Q: What is the target, and what is its site like?

A: It is urease subunit gamma 2 from Brucella abortus. The site is a largely hydrophobic helical surface, edged by charged residues and the N-terminal loop.

Q: The target sequence is: MHLTPREFDKLVIHMLSDVALKRKNKGLKLNHPEAVAVLSAYVLDGAREGKTVEEVMDGARSVLKADDVMDGVPDLLPLIQVEAVFSDGSRLVSLHNPIT

The starting design, a 93-residue minibinder, is: SPEHRRLLKLARDALRAFLKAVEGGASRAEIVEVLKRILKRFDENPVPGSVAYFLFRANFEAIKKALQRGEDVDEDTVDLARRFLAVPEGLLQ

Predicted complex (target, then binder):
């Protein structure tokens, strides 16, 4: 059994997000790739849980605040796009300025 | 795909080199030099549009920058690298 490129991407996102959330829970500020992984995992998990694209986009705004990340990280993420499989098909979720 | 296979080899080789240095007791400066070589290999072998490529490269660069600021590699980072390498190679291909 082999992972497709998409499955490999999800594995990497999940593994990094788990570590990043441990760091956030300890009060450490997240760097750029950690923030990307946390937001991406949120979208993938929401889709798998049966949330709509709209619910995921709305909820994502509460996942990371500027205080959760290192200085400059919000400016590196004016847009993040995550492709996820929702109940109505594969959708590209666009998060604009998700860290405020 | 050949591009995906190249990325898997690149990432696994990088993680092995990183862990060998860290677990072998290399100094902060020695680990920075290993990371510079890793990043050079990533830059020479880009996979445009790959989330995995982006996350590996960005993470190695972040670790290098933290070391250059005088921070150490924390245990969670080492554990993450170990866990990724524990994934069977046959599954990743």
């Amino acid at each position: 059994m082999h992972l497709t490129p998409r499955e490999f991407d999800k594995l990497v996102i999940h593994m990094l997000s788990d570590v990043a959330l441990k760091r956030k829970n300890k009060g450490l500020k997240l760097n750029h790739p950690e923030a990307v992984a946390v937001l991406s995992a949120y979208v993938l998990d929401g889709a798998r849980e049966g949330k709509t694209v709209e619910e995921v986009m709305d909820g994502a705004r509460s996942v990371l605040k500027a205080d959760d990340v290192m200085d400059g990280v919000p400016d590196l993420l004016p847009l993040i796009q995550v492709e996820a499989v929702f109940s109505d098909g594969s959708r590209l979720v666009s998060l604009h300025n998700p860290i405020t | 795909s050949p591009e995906h296979r190249r990325l898997l080899k690149l990432a696994r080789d990088a993680l092995r080199a990183f862990l060998k240095a860290v677990e072998g007791g290399a100094s902060r400066a020695e680990i920075v030099e290993v990371l510079k070589r890793i990043l050079k290999r990533f830059d020479e072998n880009p996979v445009p549009g790959s989330v995995a490529y982006f996350l590996f490269r960005a993470n190695f660069e972040a670790i290098k920058k933290a070391l250059q600021r005088g921070e150490d590699v924390d245990e969670d980072t080492v554990d993450l690298a170990r866990r990724f390498l524990a994934v069977p190679e046959g599954l990743l291909q």

How do they meet?

A: Every structure and binding effect here is computed, not measured. Binder helices 3 and 4 cover target V12, I13, M15 and P33, while helix 1 meets target P5 and F8. Each mutant carries swaps in the best binder so far, the incumbent, and is compared with it.

Q: Take A to F at position 58, F to L at 84 and Q to N at 93. Which is predicted to bind more tightly, mutant or incumbent?

A: The incumbent. On helix 4, the smaller L84 keeps target M15 but loses V12. Binder F58 still meets target P33, and N93 hydrogen-bonds to target H2, but binder G90 and L91 lose their backbone bonds.

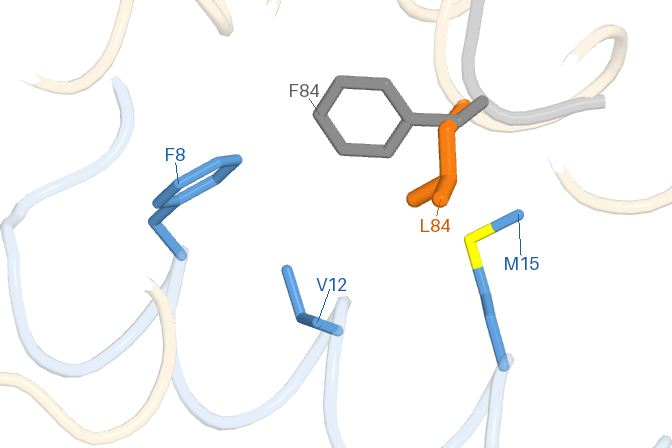
F to L at position 84, old side chain gray and new orange, with target F8, V12 and M15 in blue. Here and below, any dashes link polar atoms that lie close in one sampled model; the text counts only contacts that most of the models share.

Q: Do A to S at position 58 and F to Y at 84 bring stronger predicted binding?

A: Yes, slightly, and both carry forward. Binder S58 stays against target P33. Y84 keeps the ring's contacts with target V12 and M15 and adds a hydrogen bond to the V12 backbone, a plausible source of the gain.

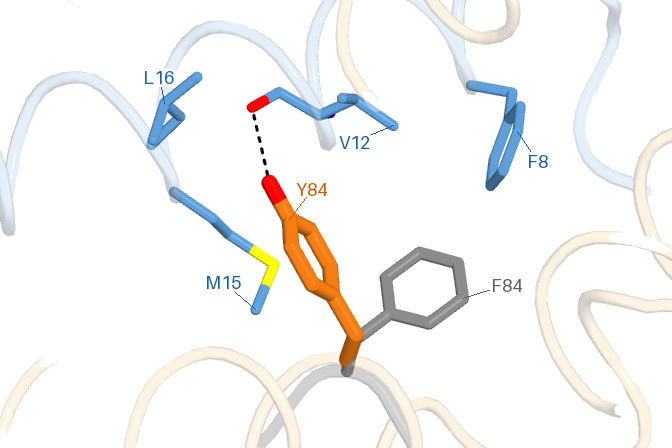
F to Y at position 84, with target F8, V12, M15 and L16.

Q: In which direction do L to V at position 55 and D to Y at 76 push predicted binding?

A: Sharply downward, with no reliable placement of the binder. In the incumbent, L55 on helix 3 nestles among target V12, I13, P33 and V36, and D76 pairs with target K22 and K26. Shortening one and neutralizing the other may remove two anchors.

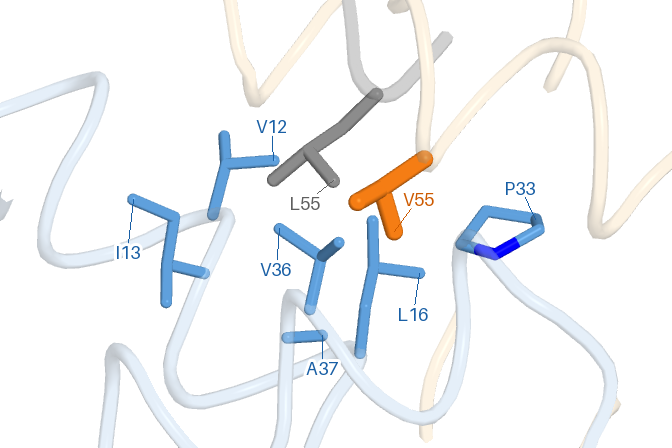
L to V at position 55, with target V12, I13, P33 and V36.

Q: My colleague expects poorer binding from A to Y at position 52 with L to F at 91. Is that the prediction?

A: Yes, far poorer, and the binder sits differently. Its A52 fits against target F8, D9 and V12, where tyrosine probably lacks room. Y52 instead meets target H32 and P33, while residue 91 leaves target L3 for L76.

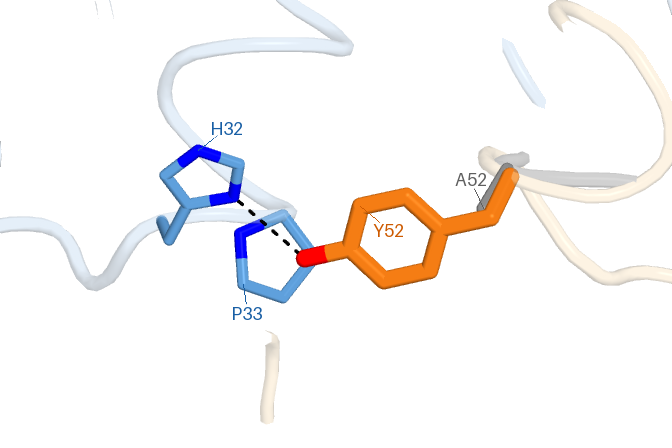
A to Y at position 52, the old binder overlaid on the new pose, with target H32 and P33.

Q: Should A to K at position 52 and D to E at 76 go into affinity maturation?

A: No, predicted binding is far weaker, and no trustworthy arrangement emerges. Glutamate preserves the charge that pairs with target K22 and K26, so suspicion falls on the long lysine in alanine's snug spot, though neither swap is isolated.

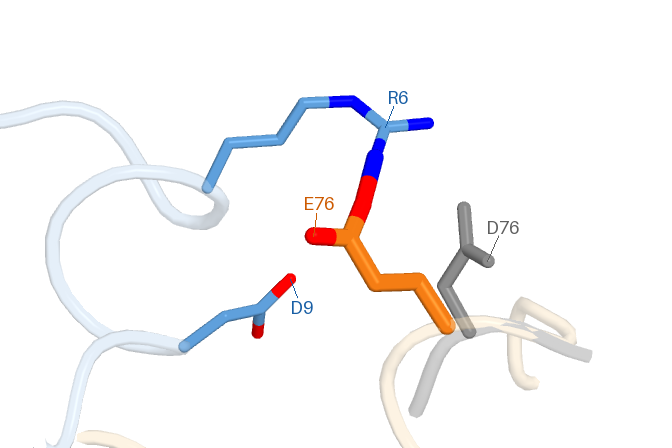
D to E at position 76, the old binder overlaid on the new pose, with target R6 and D9.

Q: Do L to I at position 55 and G to W at 90 enhance binding?

A: No, they reduce predicted binding. Binder I55 holds target V12 and I13 but loses P33 and V36, suggesting that shape matters as well as hydrophobicity. W90 finds no lasting contact where glycine grazes target M1 and H2.

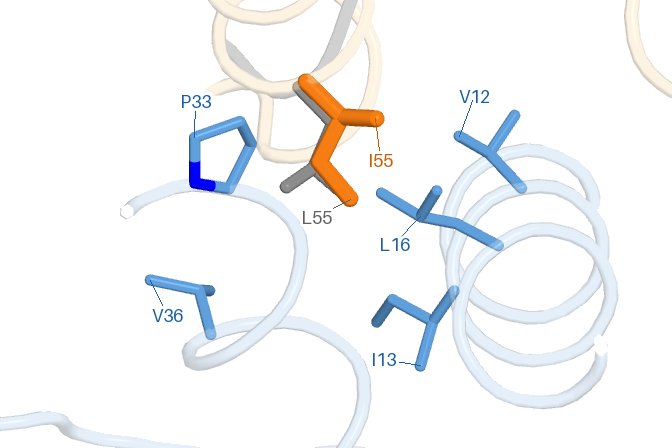
L to I at position 55, with target V12, I13, P33 and V36.

Q: Compare G to A at position 90 plus L to I at 91 with the incumbent. Which binds more tightly?

A: The mutant is predicted to, and becomes the incumbent. Both residues, at the end of helix 4, now rest on target M1. I91 keeps its packing against target L3, though not the backbone bond, and binder Y84 gains a bond to the target's L16 backbone. Better nonpolar coverage of the loop may help.

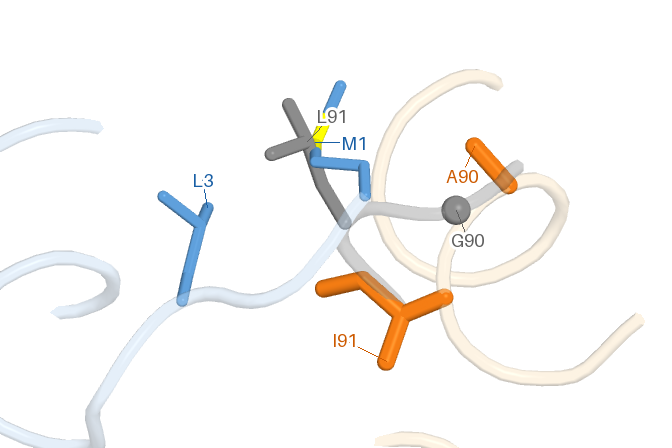
L to I at position 91 and G to A at 90, with target M1 and L3.

Q: Do I to L at position 31, N to S at 59 and A to E at 62 strengthen binding?

A: No, predicted binding about matches the incumbent, which stays. Binder E62 gains packing on target N31 and P33, while the shorter S59 nearly lets go of target L16 and P33, so the effects may cancel. Position 31 makes no steady contact either way.

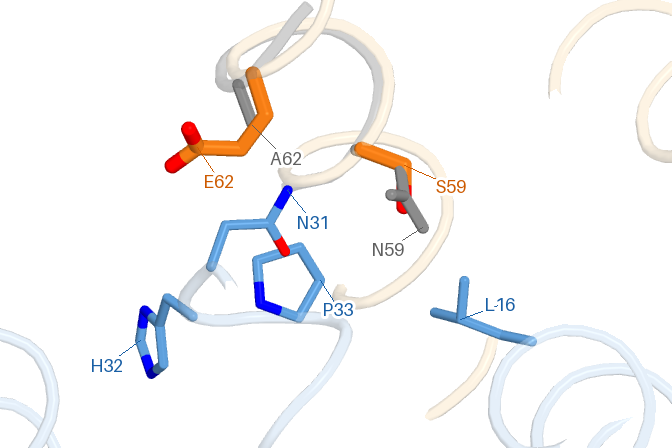
A to E at position 62 and N to S at 59, with target L16, N31 and P33.

Q: Which way do T to D at position 77 and R to M at 83 move predicted binding?

A: Far downward. Binder T77 hydrogen-bonds to target R23, whereas D77 lies near target E34, where like charges probably repel. M83 only skims target M15, which arginine lies against, and binder D76 loses its salt bridge to target K22.

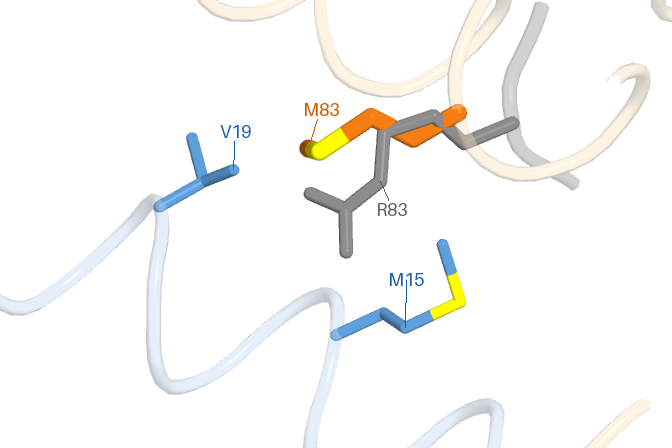
R to M at position 83, with target M15 and V19.

Q: Would N to L at position 59, R to F at 83 and V to W at 87 weaken binding, as my colleague thinks?

A: Yes, predicted binding drops greatly, and the binder's placement is uncertain. The incumbent's compact V87 fits against target F8 and L11, with R83 on target M15 and N59 on target L16 and P33. Two new rings may crowd helix 4's contact face.

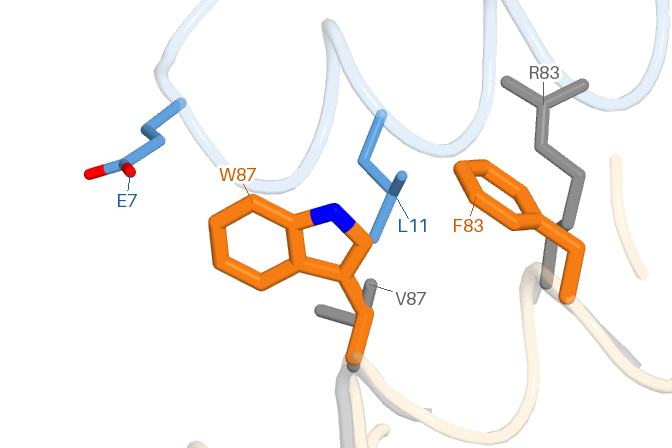
V to W at position 87 and R to F at 83, the old binder overlaid on the new pose, with target E7 and L11.

Q: Do H to V at position 4 and R to W at 69 belong in affinity maturation?

A: No, they are predicted to undermine binding badly. On helix 1, V4 retains target P5 and F8 but loses histidine's bond to the target's L3 backbone. W69 finds no steady partner where arginine brushes target M70. These small changes hardly explain so large a drop.

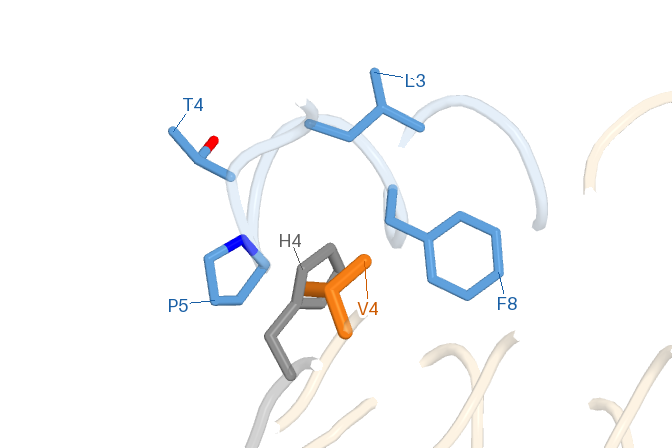
H to V at position 4, with target L3, T4, P5 and F8.

Q: Does the mutant with H to F at position 4, R to K at 28 and A to S at 29 enhance binding?

A: Yes, predicted binding improves, and all three carry forward. F4 also gives up the bond to target L3, but spreads over target T4, P5 and F8. Positions 28 and 29, on helix 2, make no steady contact, so the ring is the likeliest contributor.

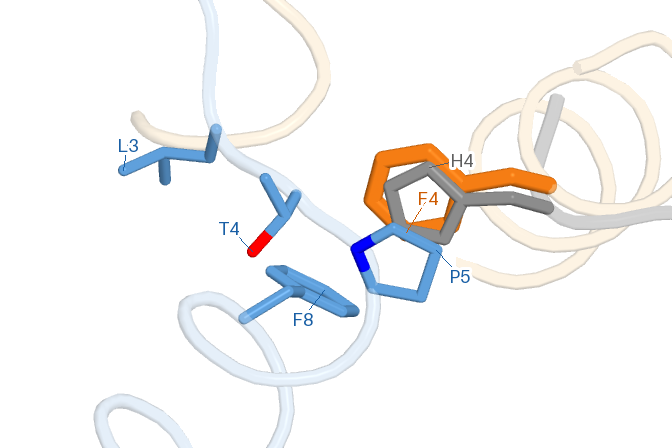
H to F at position 4, with target L3, T4, P5 and F8.

Q: With L to W at position 55 and T to W at 77, is mutant or incumbent the tighter predicted binder?

A: The incumbent, by far; the mutant has no dependable docking position. Tryptophan probably overfills leucine's space among target V12, I13, P33 and V36, and binder position 77 loses the threonine that bonds to target R23.

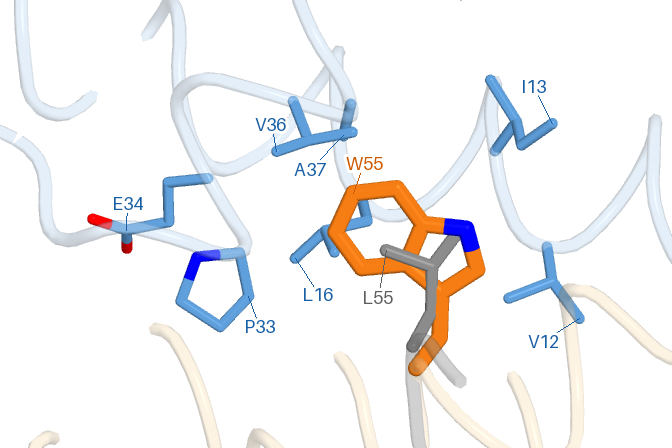
L to W at position 55, with target V12, I13, P33 and V36.

Q: Do S to D at position 1 and A to E at 62 yield stronger predicted binding?

A: Yes, slightly, making this the incumbent. Binder E62 reaches target N31 as well as P33, D1 grazes target P5 where serine has no steady contact, and binder L7 picks up target F8. The gain may be shared among them.

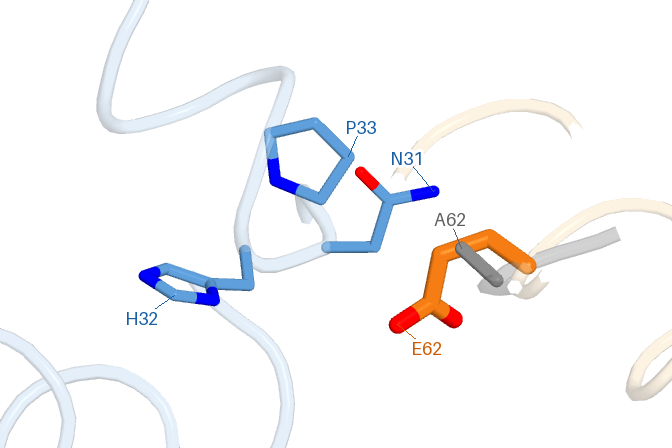
A to E at position 62, with target N31, H32 and P33.

Q: Where do D to M at position 1, F to V at 4 and R to A at 83 push predicted binding?

A: Downward. Binder V4 loses target T4, although the new methionine reaches it. Position 83 only skims target M15 either way, and binder D76 loses its bridge to target K22. The result fits a preference for a ring at position 4.

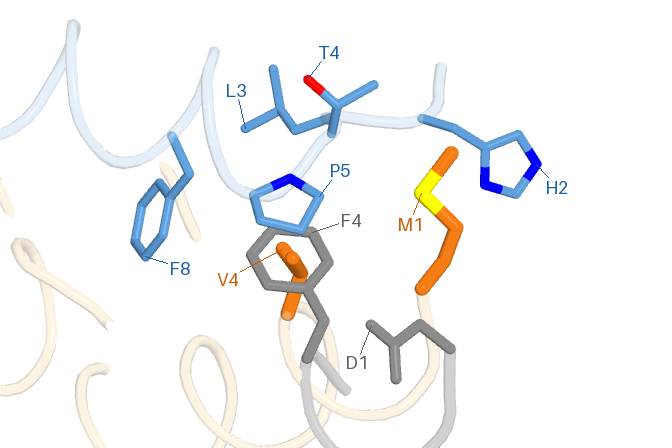
F to V at position 4 and D to M at 1, with target T4, P5 and F8.

Q: My colleague suspects that L to I at position 55 with E to K at 62 binds more poorly. Do the predictions agree?

A: Yes, by a wide margin. Binder I55 again loses target P33 and V36, and K62 loses target N31. Isoleucine branches nearer the backbone than leucine and apparently cannot span this patch.

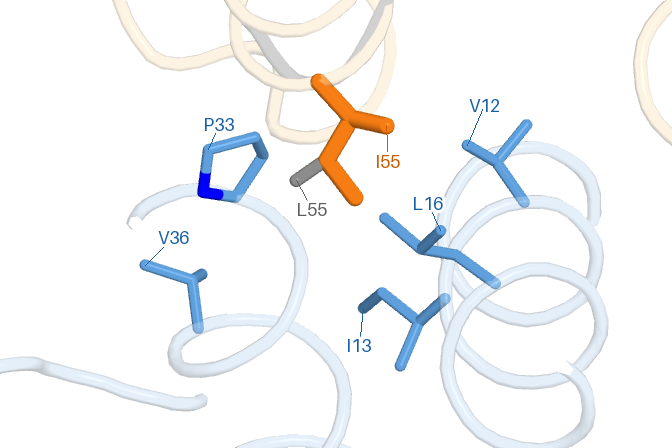
L to I at position 55, with target V12, I13, P33 and V36.

Q: Should affinity maturation include F to A at position 4, S to I at 58 and R to H at 83?

A: No, computed binding falls steeply. Binder A4 keeps only target P5, losing T4 and F8. Binder I58 adds target H32 and H83 settles on target M15, but F54 and E62 on the binder each lose a contact. Removing the ring plausibly contributes.

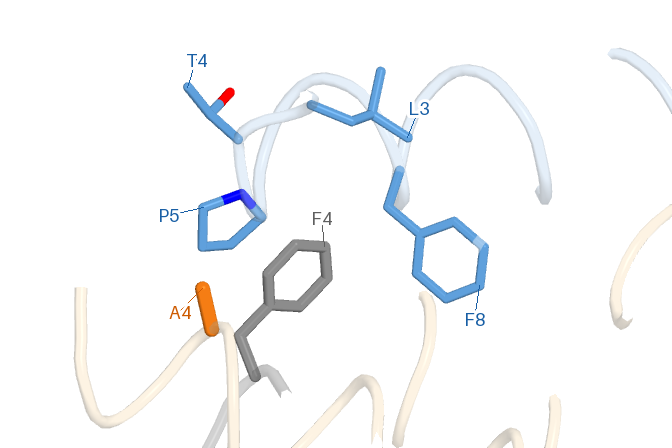
F to A at position 4, with target L3, T4, P5 and F8.

Q: Do S to A at position 29, E to A at 62 and I to L at 91 enhance binding?

A: No, predicted binding is essentially unaltered, and the incumbent stays. Binder A62 loses target N31, L91 touches target H2 besides M1 and L3, and position 29 remains out of contact. Neither E62 nor I91 therefore looks essential to the binder.

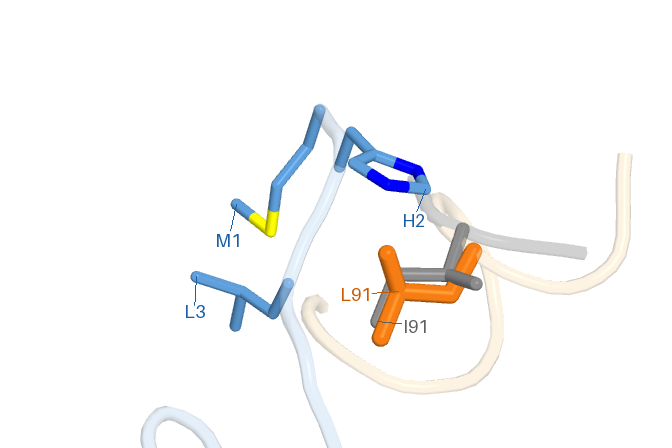
I to L at position 91, with target M1, H2 and L3.

Q: Which design is best overall?

A: The incumbent, which differs from the start by carrying D1, F4, K28, S29, S58, E62, Y84, A90 and I91. It is predicted to bind far better, with a confidently modelled interface.

Its sequence is: DPEFRRLLKLARDALRAFLKAVEGGASKSEIVEVLKRILKRFDENPVPGSVAYFLFRSNFEEIKKALQRGEDVDEDTVDLARRYLAVPEAILQ

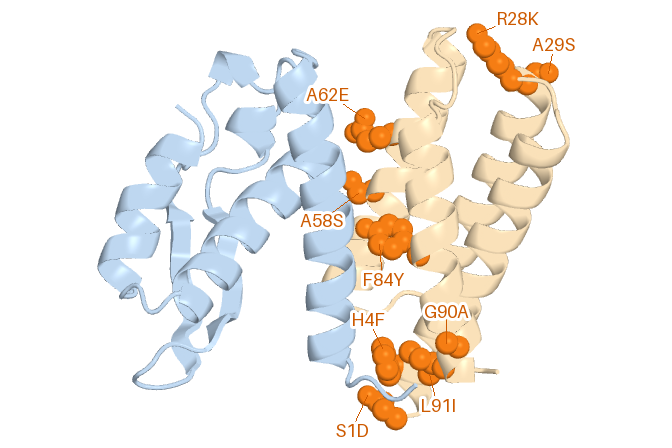
The final complex, target pale blue and binder pale orange, with side chains that differ from the start as orange spheres.

Q: What does this target want from a binder?

A: The predictions favor a closely fitted hydrophobic center: small alanine at 52, leucine at 55 spanning target V12 to P33 and V36, and binder F54, F56, L80 and V87 alongside. They favor phenylalanine at 4 over target T4, P5 and F8, and tyrosine at 84 to combine packing with backbone hydrogen bonds. Alanine at 90 and isoleucine or leucine at 91 suit the target's N-terminal loop. At the rim, binder D74, D76 and T77 complement target K22, R23 and K26.

Because the swaps come in groups, individual preferences remain inferences. The predictions disfavor mutants with bulk at 52, 87 or 90, valine, isoleucine or tryptophan at 55, small side chains at 4, or aspartate at 77.